# Side chains at the interface of a minibinder and a bacterial dUTPase

The target is a bacterial deoxyuridine 5'-triphosphate nucleotidohydrolase (dUTPase).

Target sequence: MPHYASAGAAGADLRARLEGPVVLQPGERVMIGTGVRLEIPLGYEGQVRPRSGLAVRQGITVLNSPGTIDSDYRGEVRVPLINLGSEPVTIEPRMRIAQLVITPVPTIVFVPETEISRTDRGDGGFGSTGLR

Starting binder sequence: DKLERSLLEALKRYVKGKDVDLKELEKLVKKITKKLKEYNAVPALVYFDGDLYIKPSRPEGMKKHSEEKEIEFEKEFEKLKKKILDLV

A model of the two together, with the target as the first chain:
Amino acid sequence: MPHYASAGAAGADLRARLEGPVVLQPGERVMIGTGVRLEIPLGYEGQVRPRSGLAVRQGITVLNSPGTIDSDYRGEVRVPLINLGSEPVTIEPRMRIAQLVITPVPTIVFVPETEISRTDRGDGGFGSTGLR
Amino acid sequence: DKLERSLLEALKRYVKGKDVDLKELEKLVKKITKKLKEYNAVPALVYFDGDLYIKPSRPEGMKKHSEEKEIEFEKEFEKLKKKILDLV
């Protein structure tokens, strides 16, 4: 079960769903499941981020950080870990491997435009002034 | 309110086909949402091993209260969570 590290923590720990330990050699990567599925409120997204302790002490990070989880994703949360350190690292069952952070997502309205506002330095009229 | 609506819609889906007092559910969702907002938190529904959990989550960049107030928040949140889960 995911647990918050403290009442003040920014995110929740994600733990490895493994049948046994996995050794991750320097430079190797592995996809690890968490057994967790989420419903994130509309207007927010989840992000899978490295644990600072694993990153600093052992060089383990989340390959696609920040691993975005859209509010409509219902699949298992999976974590692609990579060992960027110089020593092998063992990932144990139920080991905390990442943190889940919830963040607001602004709504953007795209407006079709036929012309982009120009400046004196635009797309090239100016680059020729020096040497042509 | 986006947060209240989102949580209520999710819980309505969870109880679809059950005889649940929807008015009481709406009342409880409003209360827990208000408490979450007071503490700069949002609910996340977590599904693990066939069970449903309602977990508070604080969006990145939000300031925390004192440790004493955070403990009080957790206690109050758990009371409201239990009422909701007992209802559904």

Every structure here, and every verdict on binding, comes from prediction rather than measurement.

## The first strand and the binder's helices

Problem: With the starting binder as the reference, what does Glu70Pro do in its third helix?

Solution: Predicted binding stays about the same. Neither glutamate nor proline keeps a steady contact with the target, which may explain why even a residue that tends to disrupt helices makes little difference. The starting binder remains the reference, and only mutations that improve on a reference are carried forward.

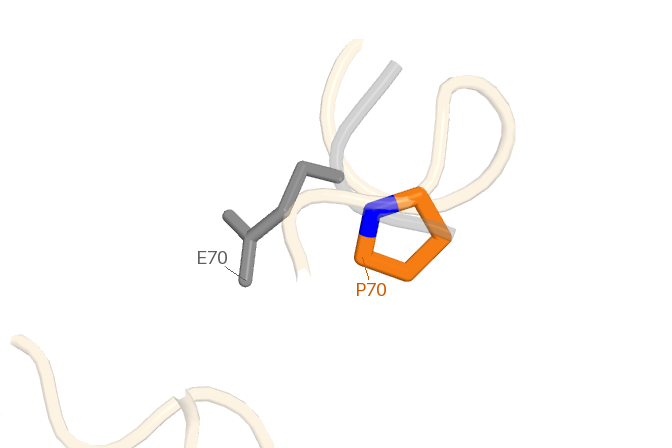
Glu70Pro, with the old side chain in gray and the new in orange; target residues, blue in other close-ups, are too distant to appear. Only one of the repeated predictions is pictured each time, with dashes for its possible hydrogen bonds; the discussion ignores those that don't recur across predictions.

Problem: What follows from Leu45Asp, in the binder's first strand?

Solution: The modelled interaction gets weaker. Leu45 forms a backbone hydrogen bond with target Glu39 and also rests against that residue, whereas the aspartate variant cannot be placed reliably on the target. A likely reason is that it gives up a nonpolar surface and brings one negative charge close to another.

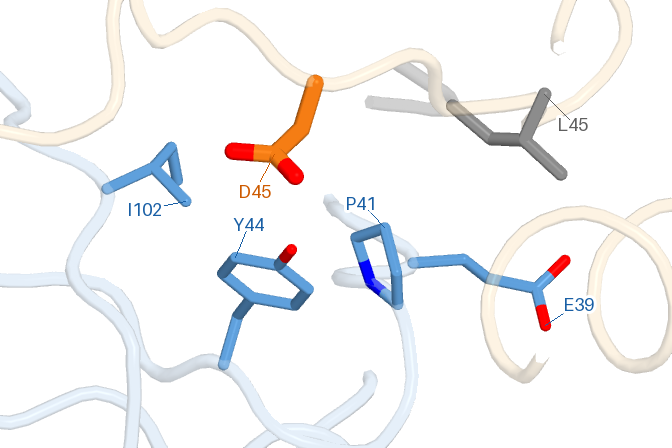
Leu45Asp, overlaid on the reference pose, with target Glu39, Pro41, Tyr44 and Ile102.

Problem: How does the binder fare with Ser6Asp in its first helix and Tyr47Phe in its first strand?

Solution: The pair is computed to be unfavorable. Ser6 lies against target Pro41 and hydrogen-bonds to the backbone of target Leu42, while Tyr47 hydrogen-bonds to target Glu39. Both mutations remove a hydroxyl group, so either could be costly, but the variant's position is too uncertain to tell.

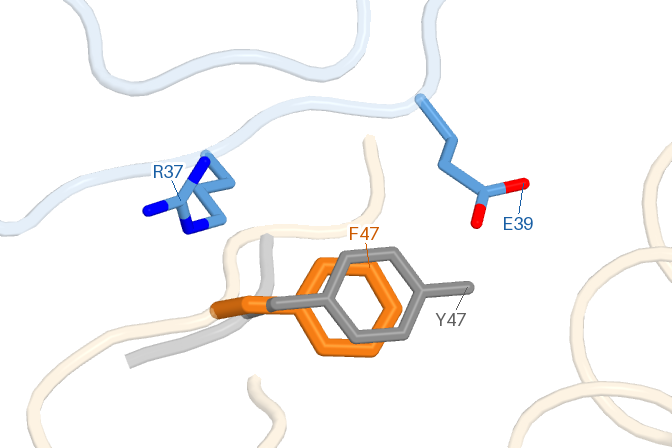
Tyr47Phe beside target Arg37 and Glu39.

Problem: What is the effect of Phe48Tyr, in the binder's first strand?

Solution: The mutation is computed to be roughly neutral. Phenylalanine touches target Gly35, and tyrosine reaches target Met1 and Val36 as well. A longer list of neighbors need not make a better interface, and the reference keeps Phe48.

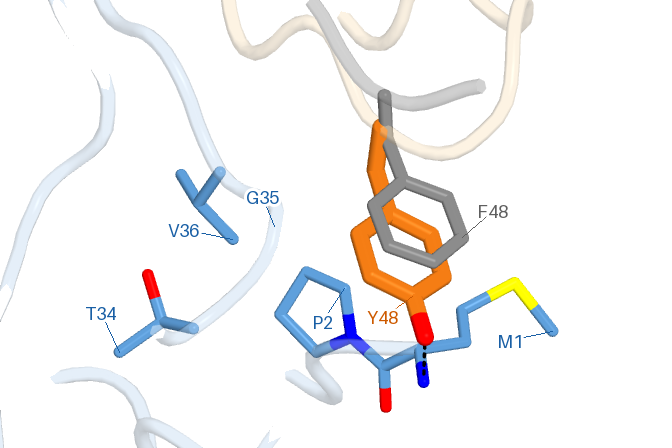
Phe48Tyr among target Met1, Pro2, Thr34, Gly35 and Val36.

Problem: What happens when the same strand carries both Leu45His and Phe48Val?

Solution: Predicted binding is weaker. In the reference, Leu45 meets target Glu39 and Phe48 meets target Gly35; the variant yields no dependable model of the complex. One side chain becomes more polar and the other smaller, and this pair alone cannot separate their effects.

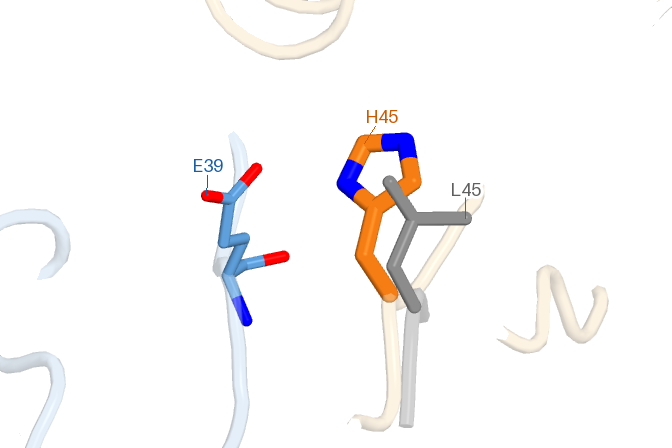
The Leu45His mutation of this pair, next to target Glu39.

Problem: What comes of combining Leu45Arg with Lys64Tyr, in a binder loop?

Solution: Together they weaken the modelled interaction. Lys64 has no lasting target contact in the reference, so suspicion falls more naturally on losing the leucine beside target Glu39. That remains an inference, since both residues change and the new binding arrangement is unresolved.

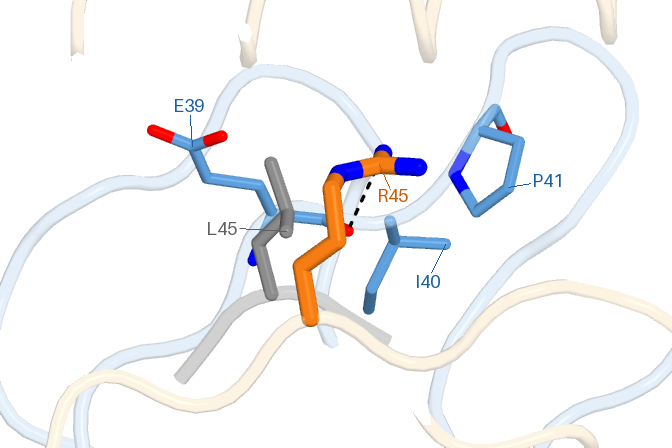
Leu45Arg with target Glu39, Ile40 and Pro41.

Problem: What does Leu45His do to the binder on its own?

Solution: It is computed to be unfavorable. The leucine's fit against target Glu39 gives way to an uncertain placement of the whole binder, even with Phe48 intact. A flat, polar ring seems a poor substitute for an aliphatic side chain here.

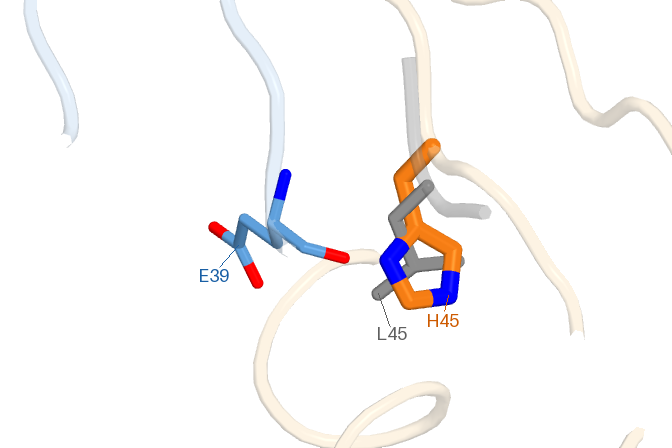
The single mutation Leu45His beside target Glu39.

Problem: How do Leu3Tyr in the binder's first helix and Glu70Asp in its third affect the complex?

Solution: The modelled interaction gets weaker. Leu3 sits against target Pro41 in the reference, while Glu70 is away from the interface. The bulkier ring at position 3 is the more plausible cause, although there is no trustworthy structure of the variant to confirm it.

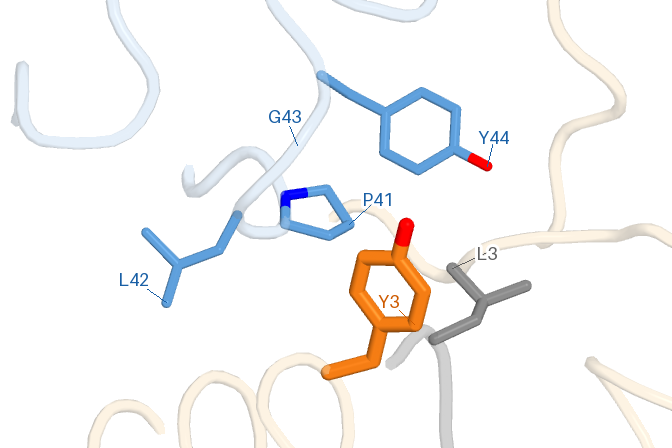
Leu3Tyr near target Pro41, Leu42, Gly43 and Tyr44.

## The two strands and their surroundings

Problem: What is the result of Ser57Phe, in the binder's second strand?

Solution: Predicted binding is much stronger, and this variant becomes the reference. Serine touches only Ile102 of the target, whereas phenylalanine spans Ala12, Leu100 and Ile102. These residues form a nonpolar patch, and the large ring probably buries surface that a small polar side chain leaves poorly covered.

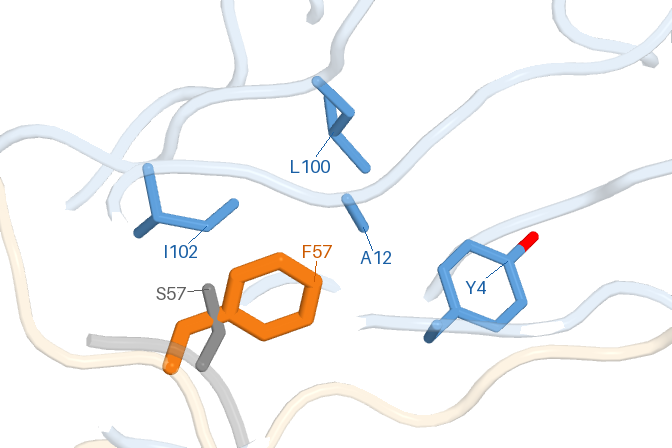
Ser57Phe with target Tyr4, Ala12, Leu100 and Ile102.

Problem: How does this reference respond to Leu45Glu in its first strand and Glu60Asp in a loop?

Solution: The combination is computed to be strongly unfavorable. Glu60 ordinarily makes a salt bridge with target Arg49, leans on target Val101 and shares a backbone hydrogen bond with target Ile102. The shorter aspartate might not reach as well, and Glu45 might repel target Glu39. With no reliable placement for the variant, both ideas stay tentative.

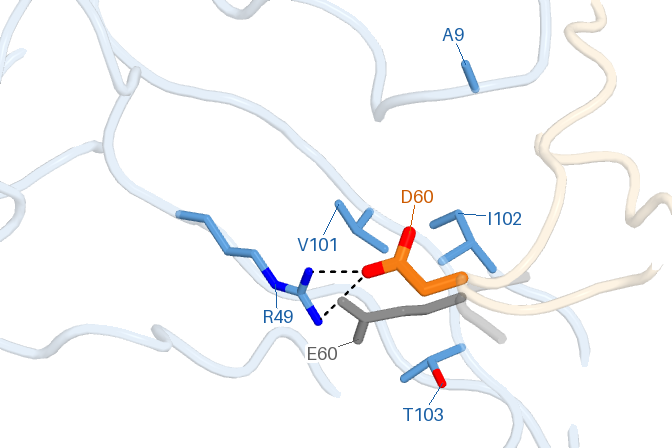
Glu60Asp among target Ala9, Arg49, Val101, Ile102 and Thr103.

Problem: What does Phe48Leu do in the binder's first strand?

Solution: The modelled interaction is essentially unchanged. Leucine keeps the contacts with target Pro2 and Gly35 but loses target Met1, while elsewhere binder Glu74 comes to touch target Ala7. Position 48 apparently does not require an aromatic ring, though the mutation is not carried forward.

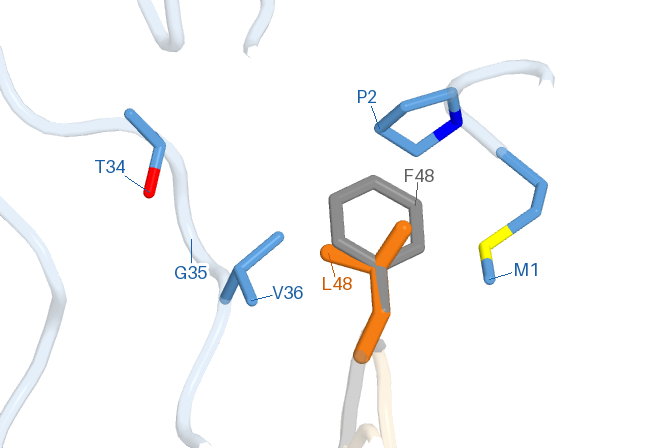
Phe48Leu near target Met1, Pro2, Thr34, Gly35 and Val36.

Problem: What if the binder takes Leu3Phe in its first helix and Tyr47Trp in its first strand?

Solution: Predicted binding weakens. In this reference Leu3 touches target Pro41 and Tyr44, but phenylalanine retains only Tyr44. Trp47 preserves the hydrogen bonds to target Arg37 and Glu39 and still lies along Arg37, yet no longer nestles against Glu39. Either larger ring may fit less closely than the residue it replaces.

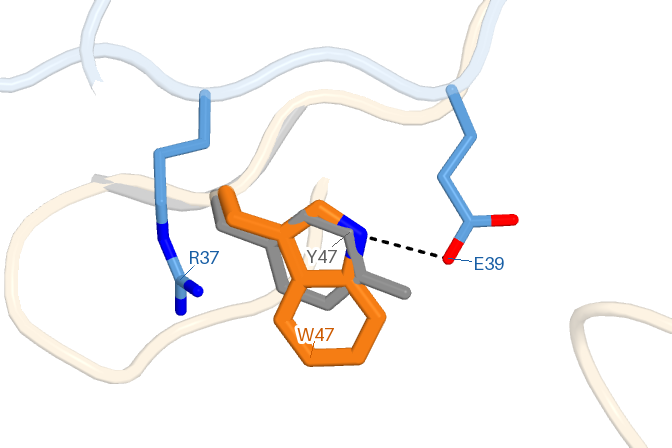
Tyr47Trp alongside target Arg37 and Glu39.

Problem: Where do the strand mutation Leu45Arg and the loop mutation Lys64His leave the binder?

Solution: Its modelled interaction is far weaker. Leu45 pairs with target Glu39, and in the current reference Lys64 touches target Gly8, so both mutations alter interface residues. The variant has no well-defined position on the target. The single substitutions at position 45 suggest that losing leucine contributes.

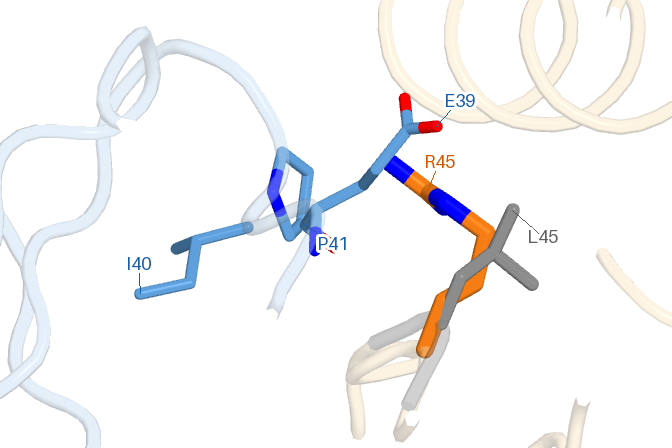
Leu45Arg, overlaid on the reference pose, with target Glu39, Ile40 and Pro41.

## Around target Glu39 and Ile102

Problem: What do Lys2Ile and Ala10Ser do together in the binder's first helix?

Solution: They are computed to be favorable, and both join Phe57 in the reference. Lys2 has no steady partner, whereas Ile2 rests on target Leu42. Ala10 only grazes target Glu39, but serine offers it a hydrogen bond. Both the nonpolar contact and the polar one make chemical sense, and neither can be given the credit alone.

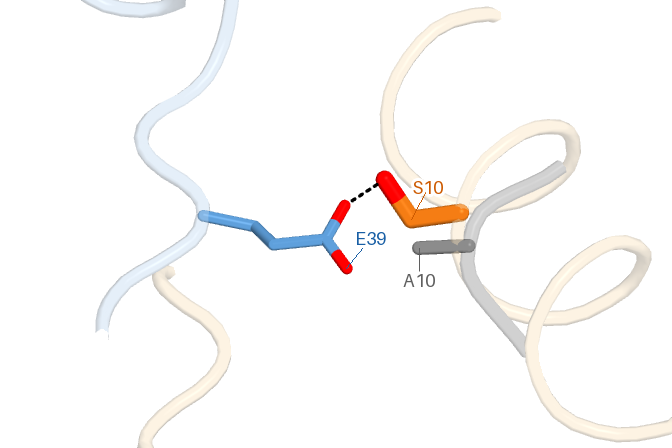
Ala10Ser next to target Glu39.

Problem: How does the binder respond to Tyr47Phe in its first strand together with the loop mutation Glu60Trp?

Solution: Predicted binding is weaker. Phe47 keeps the backbone bond to target Arg37 and the packing against target Arg37 and Glu39, but it cannot hydrogen-bond to Glu39 as tyrosine does. Trp60 merely brushes target Ile102, giving up the backbone bond there, the salt bridge to target Arg49 and the contact with target Val101. Lost polar interactions at either site could account for the decline.

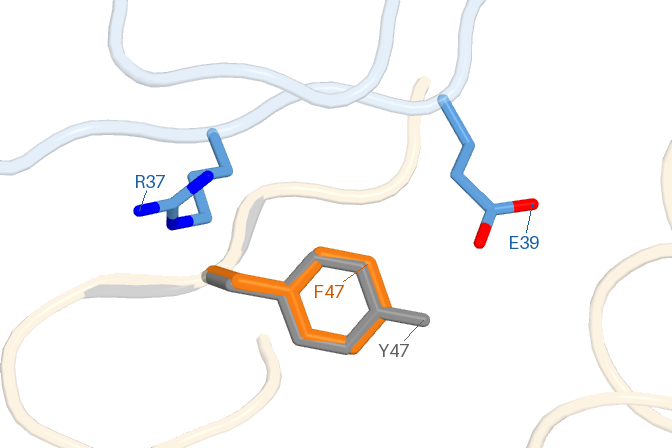
Tyr47Phe shown with target Arg37 and Glu39.

Problem: What follows from Ala41Lys in a binder loop and Ala44Val in the first strand?

Solution: The modelled interaction gets stronger, and the reference takes on both mutations. Ala44 scarcely reaches target Glu39, while valine settles against target Leu38 and Ile102. Binder position 41 has no steady contact before or after, and binder Ile2 loses its contact with target Leu42. Valine suits strands and adds nonpolar bulk, making it the likelier contributor, though it is not tested alone.

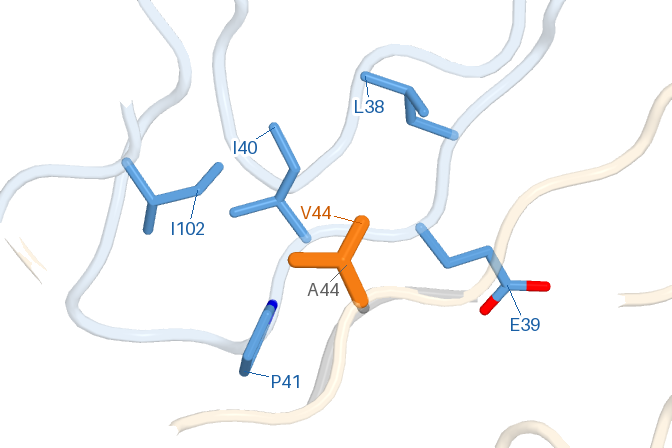
Ala44Val among target Leu38, Glu39, Ile40, Pro41 and Ile102.

## The first helix and the paired strand

Problem: What is the effect of Leu3Ile with Ser6Pro, both in the binder's first helix?

Solution: There is little change in predicted binding, and the reference stands. Isoleucine touches target Pro41 as leucine does. Ser6 now only skims target Pro41 and Leu42, so perhaps little is lost when proline makes no lasting contact. Binder Arg13 also ceases to sit near the like-charged target Arg74, without a clear net benefit.

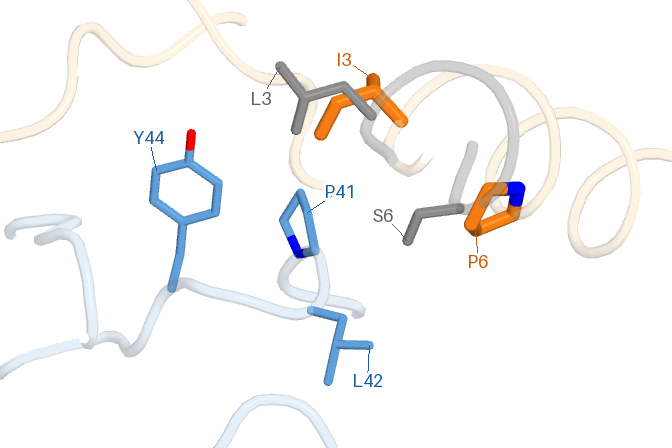
Leu3Ile and Ser6Pro near target Pro41, Leu42 and Tyr44.

Problem: What happens with both Leu45Arg and Tyr47Phe in the binder's first strand?

Solution: This pair is computed to be highly unfavorable. Both backbone hydrogen bonds persist, and Arg45 even adds a salt bridge to target Glu39. However, Phe47 lacks the tyrosine's hydrogen bond to that glutamate, and binder Val42 loses touch with target Pro41. These contacts do not fully explain so large a drop, but they show that a new salt bridge is no guarantee of improvement.

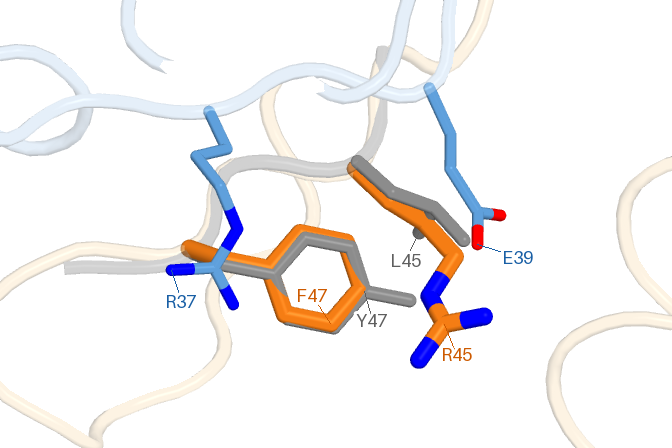
Leu45Arg and Tyr47Phe beside target Arg37 and Glu39.

Problem: How do Leu3Glu and Arg13Pro play out in the binder's first helix?

Solution: They make predicted binding weaker. Glu3 trades the leucine's packing against target Pro41 for a hydrogen bond to target Tyr44. Pro13 avoids the arginine's closeness to target Arg74 but forfeits its salt bridge with target Glu39. Proline may also distort the helix, and these possible costs cannot be separated.

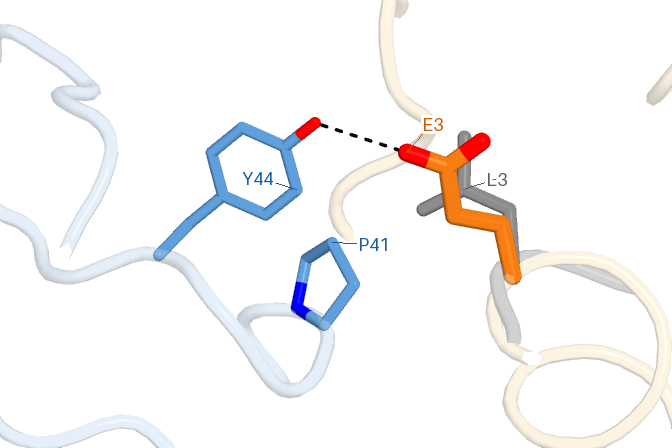
Leu3Glu with target Pro41 and Tyr44.

## The interface as a whole

The best-ranked design carries Lys2Ile, Ala10Ser, Ala41Lys, Ala44Val and Ser57Phe. Its predicted binding is much stronger than that of the starting binder, and its interface is modelled with confidence.

Final binder sequence: DILERSLLESLKRYVKGKDVDLKELEKLVKKITKKLKEYNKVPVLVYFDGDLYIKPFRPEGMKKHSEEKEIEFEKEFEKLKKKILDLV

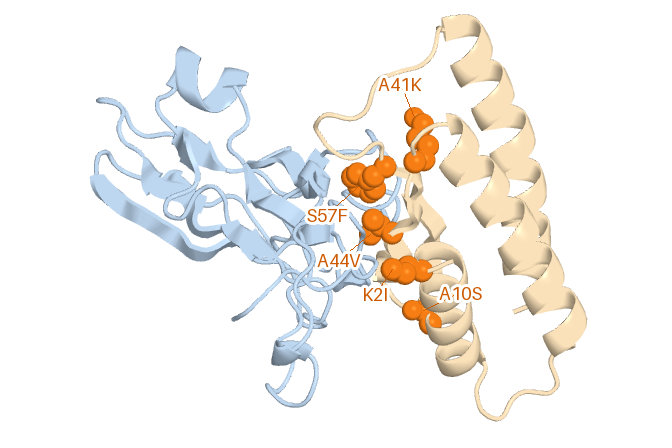
The final complex, with the target in pale blue, the binder in pale orange and side chains that differ from the start as orange spheres.

The predictions favor a binder strand that pairs with the backbone of target Arg37 and Glu39, supported by nonpolar packing nearby. The clearest gain comes from a large hydrophobic ring at binder position 57, covering target Ala12, Leu100 and Ile102. Valine at position 44 probably extends that packing to target Leu38.

The favored design also surrounds target Glu39 with polar partners: hydrogen bonds from Ser10 and Tyr47, and a salt bridge from Arg13. Further salt bridges join binder Glu60 to target Arg49 and binder Asp49 to target Arg17. An aliphatic residue appears to suit binder position 3, beside target Pro41, while position 48 accepts phenylalanine, tyrosine or leucine.

Above all, the predictions favor keeping leucine at binder position 45, since every variant with a charged or polar residue there fares worse. On the less direct evidence of paired mutations, they also argue against aromatic or acidic residues at position 3 and against replacing the binder's Arg13, Tyr47 or Glu60.